# Designing a minibinder against bacterial 50S ribosomal protein L30

The target, L30: MAQQQHKYFEVKLVRSGLGRQQSQRKTLEGLGLTRVGRVRYFKDTPPIRGMLYKVGYLLQVTARAGEKPPSARDKARPRRGDR

The starting binder, 94 residues long: DEETTRLLFGRLLDALANSPDSFDRLSILIEETDDNTLTITAEIGRRNKENEDEEEDDESYLSRVKRVTVTVDKKDITDEFIERIAKKAVRLLQ

The binder's first helix lies against a helical patch of the target that includes Arg49, Tyr53 and Tyr57. Its first strand pairs with the target strand around Val61 and Ala63. Every structure and binding outcome here comes from computation, with no experimental measurement.

## 1. Positions 2 and 25

What comes of aspartate in place of Glu2, which hydrogen-bonds to target Gln24 and Tyr57, and serine in place of Arg25, which touches target Thr62 near Arg64?

The pair is predicted to strengthen binding and is kept. Asp2 rests on Tyr57, and Ser25 on Arg64. Removing repulsion between the arginines may help, though neither edit is tested alone.

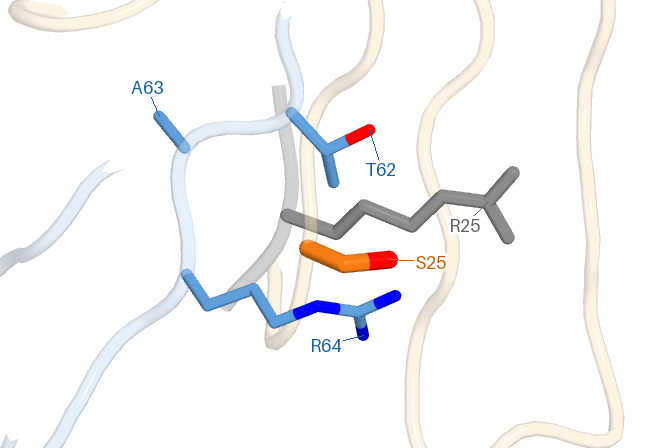
Serine (orange) in place of Arg25 (gray), with target Thr62, Ala63 and Arg64 in blue. The close-ups each come from a single predicted structure, whose polar contacts are dashed; the discussion ignores those that don't recur across predictions.

## 2. Positions 13 and 14

Leu13 nestles against target Phe9, Leu52 and Tyr53, while Asp14 forms a salt bridge with target Arg49 and a hydrogen bond with Tyr53. How does glutamine in place of Leu13 fare with asparagine in place of Asp14?

The modelled interaction gets much weaker, with no reliable placement of the binder. Burying a polar amide in an oily patch is a plausible cause, although the lost charge could contribute.

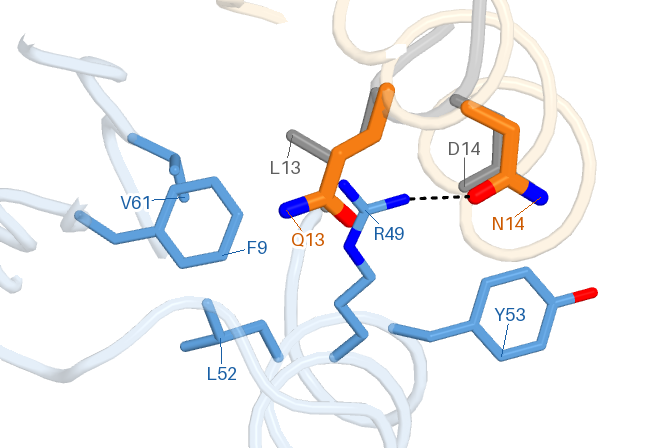
Glutamine in place of Leu13 and asparagine in place of Asp14, with target Phe9, Arg49, Leu52 and Tyr53.

## 3. Positions 2 and 31

What about glutamine in place of Asp2, which leans on target Tyr57, and tyrosine in place of Glu31, which has no consistent target partner?

Predicted binding weakens sharply. The complex is too uncertain to reveal which edit does the harm.

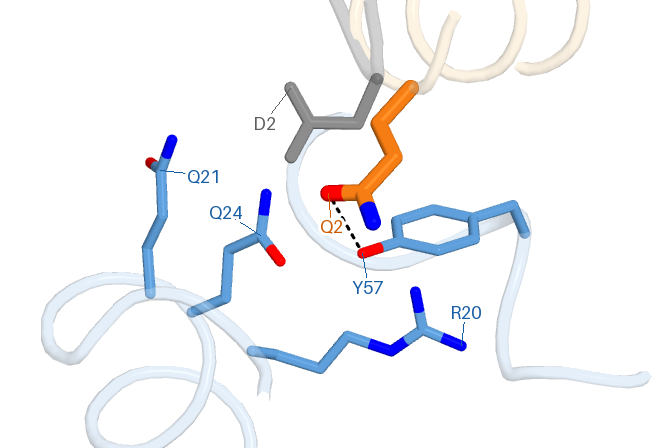
Glutamine in place of Asp2, with target Arg20, Gln24 and Tyr57.

## 4. Position 24

The backbone of Asp24 hydrogen-bonds to that of target Ala65. Does leucine in place of Asp24 matter?

Predicted binding is about unchanged, so the edit is dropped. The binder shifts: Leu24 only grazes the target strand, and Leu26 loses its backbone bond to target Ala63. New helix packing, including Leu16 against Ala63, may compensate.

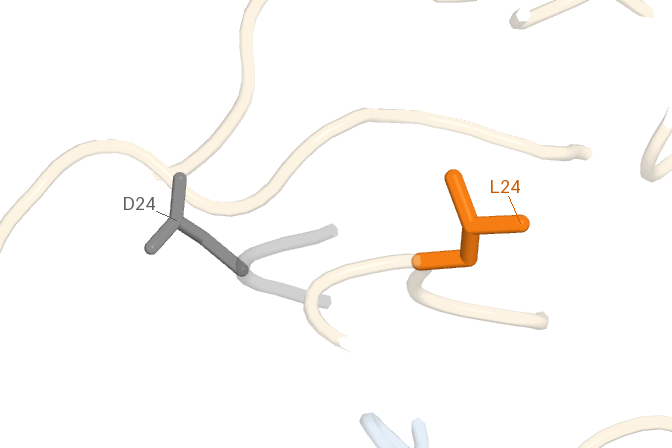
Leucine in place of Asp24, with the old binder laid onto the new pose.

## 5. Positions 6 and 23

Arg6 lies against target Lys54 and Tyr57, and loop residue Phe23 brushes target Lys7, Ala63 and Ala65. What follows from leucine in place of Arg6 and tryptophan in place of Phe23?

The modelled interaction gets weaker. Leu6 keeps the old contacts and adds target Val55, while Trp23 meets target Ala63 and Arg64. These contacts do not explain the loss.

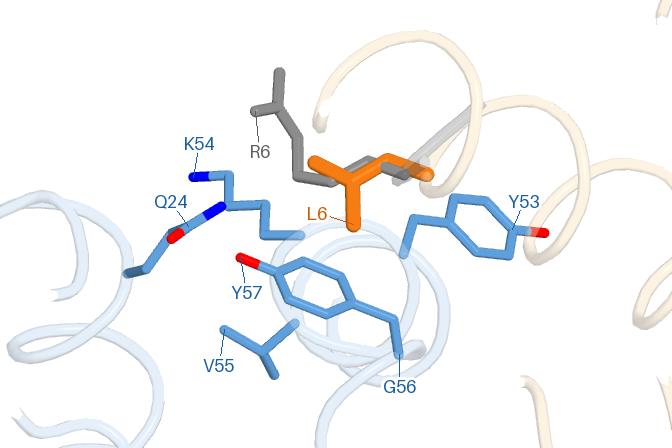
Leucine in place of Arg6, with target Lys54, Val55 and Tyr57.

## 6. Position 10

Gly10, in the first helix, scarcely reaches target Tyr53. What does alanine in place of Gly10 do?

It is predicted to strengthen binding greatly, and this mutant becomes the best design so far. The added methyl group sits against Tyr53, probably filling a gap. Alanine also favors a helix more than flexible glycine does.

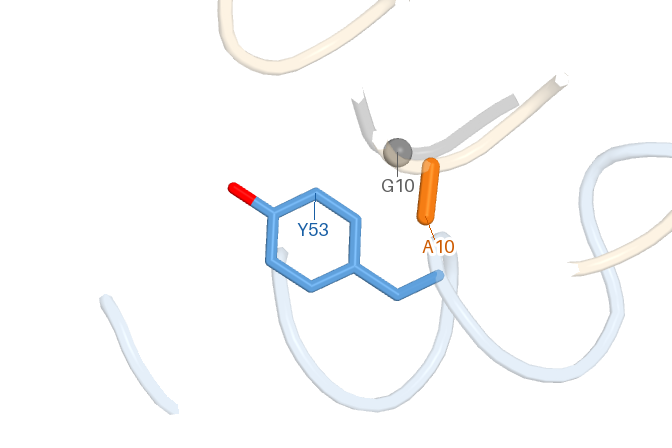
Alanine in place of Gly10, with target Tyr53.

## 7. Position 28

Ile28 pairs through its backbone with target Val61. How does valine in place of Ile28 compare?

Predicted binding weakens. The backbone bond survives and binder Leu13 now reaches Val61, so the cost may lie in the shorter side chain filling its space less well.

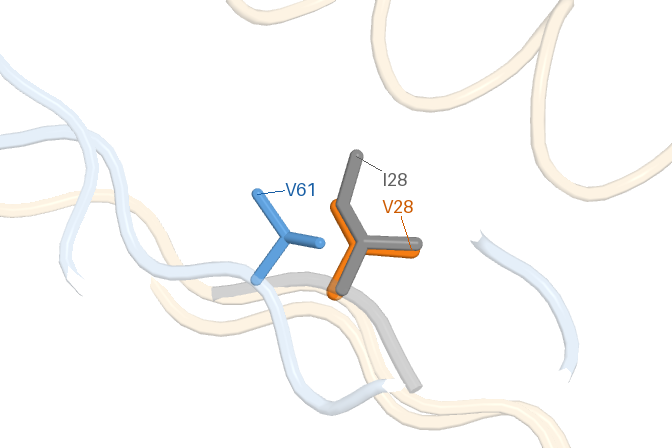
Valine in place of Ile28, with target Val61.

## 8. Positions 13 and 28

Leu13 touches target Leu52 and Tyr53, and Ile28 pairs with target Val61. What if methionine in place of Leu13 accompanies valine in place of Ile28?

The modelled interaction becomes far weaker than in the best design so far, with no dependable binding arrangement. Valine alone costs less, suggesting that flexible methionine fits poorly at position 13.

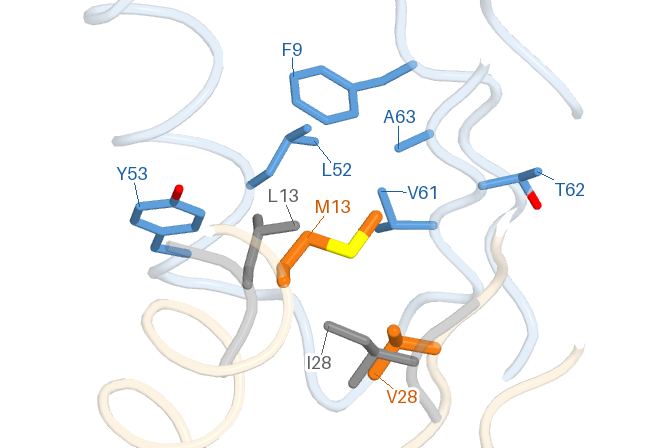
Methionine in place of Leu13 and valine in place of Ile28, with target Leu52, Tyr53 and Val61.

## 9. Positions 24 and 28

Asp24 and Ile28 make backbone bonds to target Ala65 and Val61, respectively. What happens with methionine in place of Asp24 and tryptophan in place of Ile28?

These edits are predicted to weaken binding greatly. The binder sits differently, with Met24 pairing with target Ala63 and Trp28 skimming target Arg15, Gly56 and Tyr57. The bulky ring may be incompatible with the original pairing.

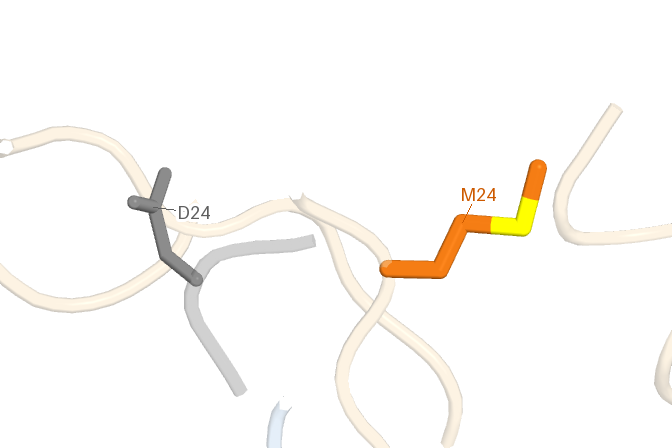
Methionine in place of Asp24, with the old binder laid onto the new pose.

## 10. Positions 6 and 20

Arg6 rests on target Lys54 and Tyr57, while loop residue Pro20 makes no lasting target contact. Where do glutamine in place of Arg6 and methionine in place of Pro20 lead?

The modelled interaction gets stronger, and both edits carry forward. Gln6 retains the packing and hydrogen-bonds to target Gln24, while Met20 grazes target Lys7. The new bond is a plausible reason, though the edits are not separated.

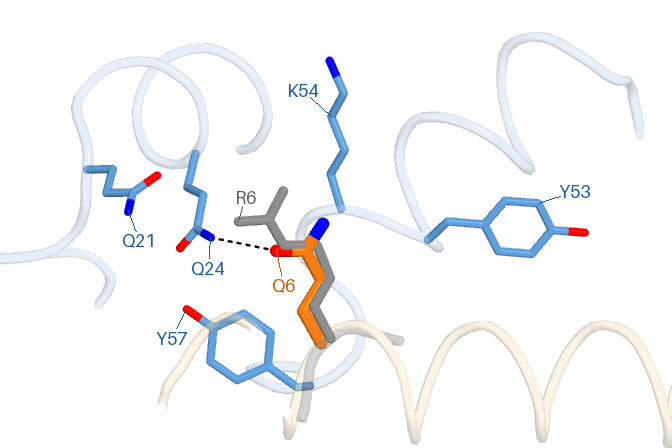
Glutamine in place of Arg6, with target Gln24, Lys54 and Tyr57.

## 11. Position 63

The binder's Ser63 occupies a loop with no regular target contact. What is the effect of tyrosine in place of Ser63?

It is predicted to weaken binding. Tyr63 finds no stable target partner either, so the contacts offer no explanation.

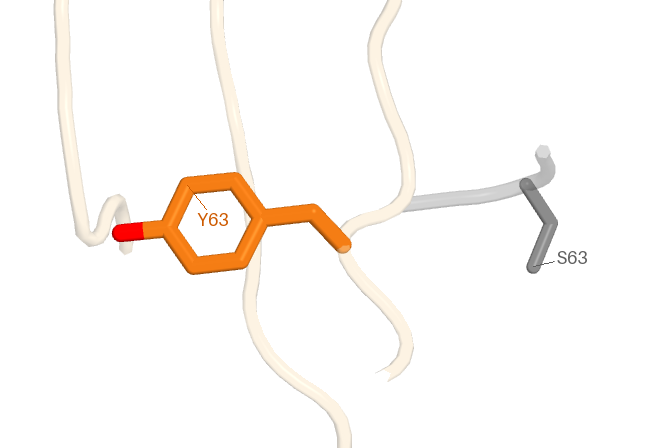
Tyrosine in place of Ser63, with the old binder laid onto the new pose.

## 12. Positions 26 and 28

Leu26 pairs with target Ala63, and Ile28 with target Val61. How does the strand respond to methionine in place of each?

Predicted binding becomes much weaker. Both backbone bonds persist and the helix gains some packing, but Asp2 loses target Arg20 and Tyr57, and Gln6 its bond to target Gln24. The strand edits may reposition the helix.

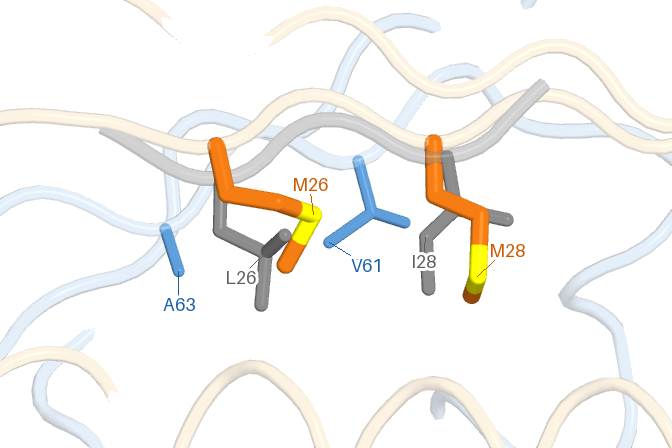
Methionine in place of both Leu26 and Ile28, with target Val61 and Ala63.

## 13. Positions 17 and 27

Ala17 lightly contacts target Lys7 and Arg49, and Ser27 hydrogen-bonds to target Gln60 and Thr62. What do leucine in place of Ala17 and threonine in place of Ser27 bring?

The modelled interaction strengthens, making this the best design so far. Leu17 reaches target Phe9 and Arg49, while Thr27 lies against Gln60 and Thr62, keeping the Thr62 bond. Added packing and threonine's preference for strands may outweigh what is lost, including Leu13's contact with target Leu52 and binder Asn18's bond to Arg49.

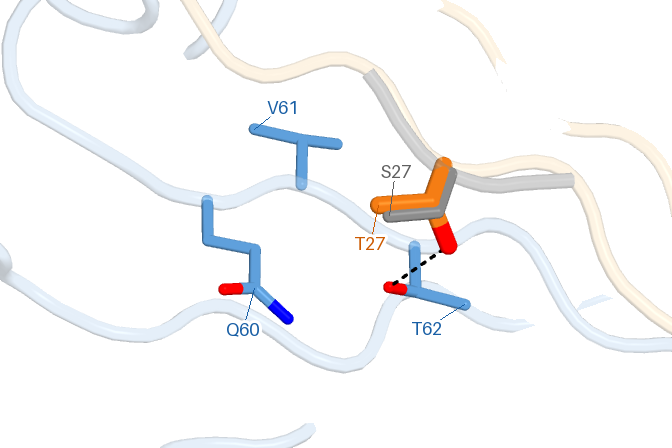
Threonine in place of Ser27, with target Gln60, Val61 and Thr62.

## 14. Positions 28 and 63

What results from leucine in place of Ile28, the partner of target Val61, with tyrosine in place of Ser63, which lacks a steady partner?

Predicted binding stays about level, and neither edit is kept. Leu28 preserves the backbone bond. Matching isoleucine's size may suffice, although opposing effects of the edits could be cancelling.

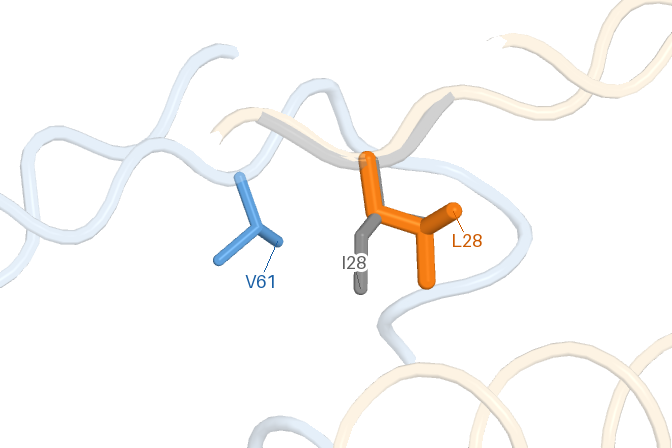
Leucine in place of Ile28, with target Val61.

## 15. Positions 15 and 65

Neither Ala15 in the binder's first helix nor Val65 in its third strand consistently meets the target. What about arginine in place of Ala15 and leucine in place of Val65?

The modelled interaction hardly changes, probably because neither new residue engages the target. Both edits are set aside.

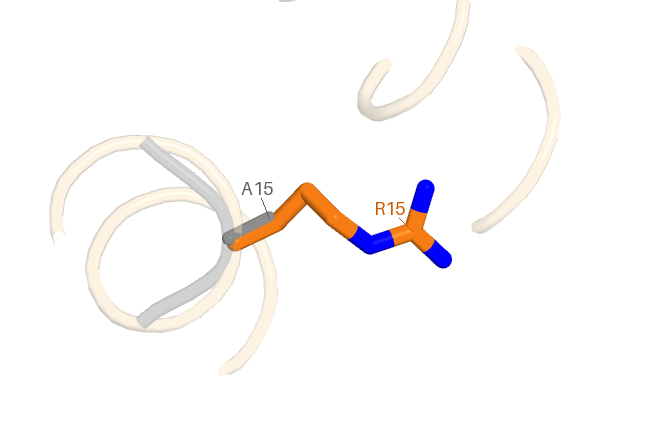
Arginine in place of Ala15.

## 16. Positions 18 and 56

Asn18 only brushes target Arg49, and binder loop residue Glu56 has no steady target contact. Do alanine in place of Asn18 and proline in place of Glu56 register?

Predicted binding is much the same, and the mutant is passed over. Neither new residue holds on to the target, and there was apparently little to lose.

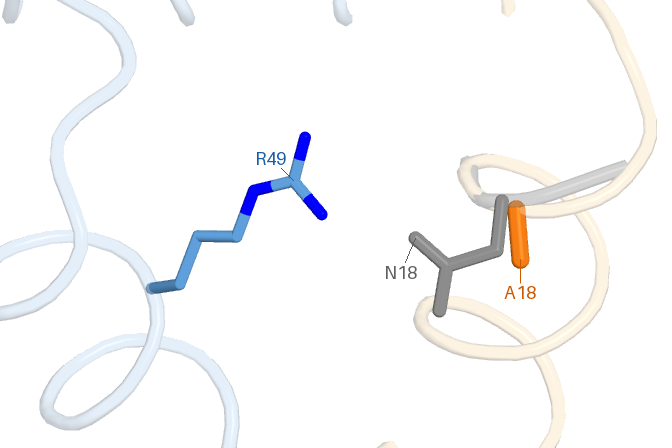
Alanine in place of Asn18, with target Arg49.

## 17. Positions 13 and 27

Leu13 touches target Tyr53, while Thr27 contacts target Gln60 and hydrogen-bonds to Thr62. How do tyrosine in place of Leu13 and isoleucine in place of Thr27 fare?

They are predicted to weaken binding severely, leaving no trustworthy complex. Tyrosine may crowd the interface, and isoleucine lacks threonine's hydroxyl, so either could be responsible.

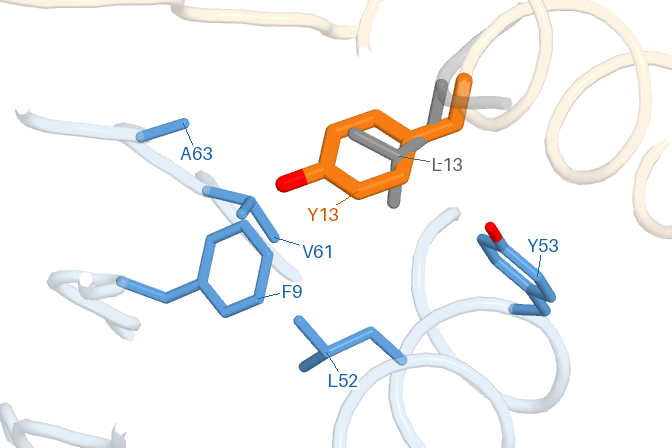
Tyrosine in place of Leu13, with target Phe9, Leu52, Tyr53 and Val61.

## 18. Positions 5 and 14

Thr5 rests on target Tyr57, and Asp14 touches and hydrogen-bonds to target Tyr53. What follows from proline in place of Thr5 and methionine in place of Asp14?

The modelled interaction holds roughly steady, and the edits are not adopted. Each new residue still meets its tyrosine, and methionine's packing may offset the lost hydrogen bond.

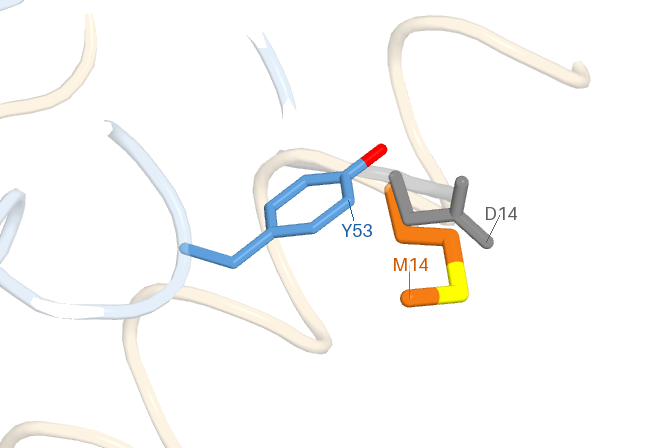
Methionine in place of Asp14, with target Tyr53.

## 19. Positions 14 and 56

What if methionine in place of Asp14, the hydrogen-bond partner of target Tyr53, comes with proline in place of Glu56, which has no lasting target contact?

Predicted binding again changes little, so the best design so far stands. Met14 lies on Tyr53 and Pro56 stays unengaged, suggesting that the hydrogen bond is dispensable when packing remains.

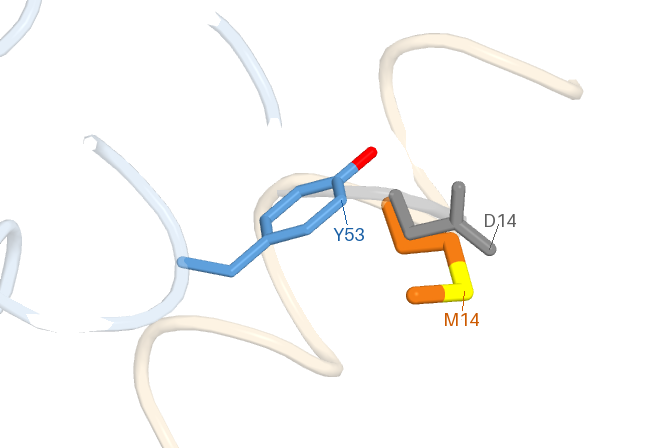
Methionine in place of Asp14, beside target Tyr53.

## What the predictions favor

The best design overall is mutant 13: DDETTQLLFARLLDALLNSMDSFDSLTILIEETDDNTLTITAEIGRRNKENEDEEEDDESYLSRVKRVTVTVDKKDITDEFIERIAKKAVRLLQ

It combines the edits of mutants 1, 6, 10 and 13. Its interface is confidently modelled, and it is predicted to bind far more strongly than the starting design.

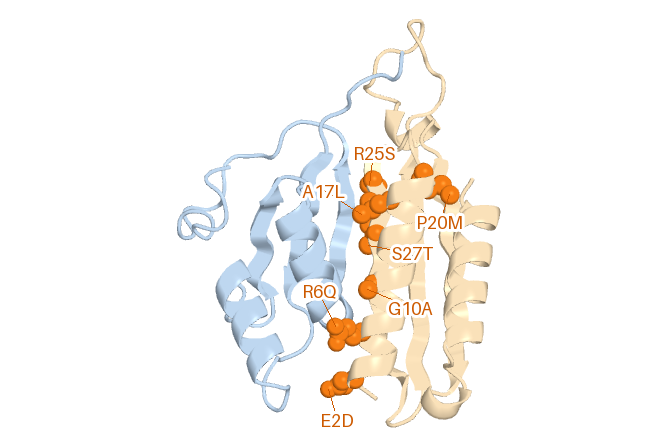
The final complex, with the target pale blue, the binder pale orange and side chains that differ from the start as orange spheres.

Along the helix, the predictions favor close packing around target Tyr53 and Tyr57. Alanine at position 10 is the clearest single gain. Binder Phe9 covers target Gly56, Tyr57 and Val61, and Leu17 extends the packing to target Phe9 and Arg49. Leucine looks best at 13, since mutants carrying glutamine, methionine or tyrosine there all fare far worse, though each has a second edit. Position 14 accepts aspartate or methionine. Near the start of the helix, the favored design uses polar partners: Asp2 for target Arg20, and Gln6 for target Gln24.

Along the strand, the predictions favor backbone pairing of binder positions 24, 26 and 28 with target Ala65, Ala63 and Val61, plus a small hydroxyl-bearing side chain at 27 for target Thr62. Position 28 suits isoleucine and apparently leucine. Avoid valine there, and probably methionine and tryptophan too, along with a positive charge at 25 beside target Arg64.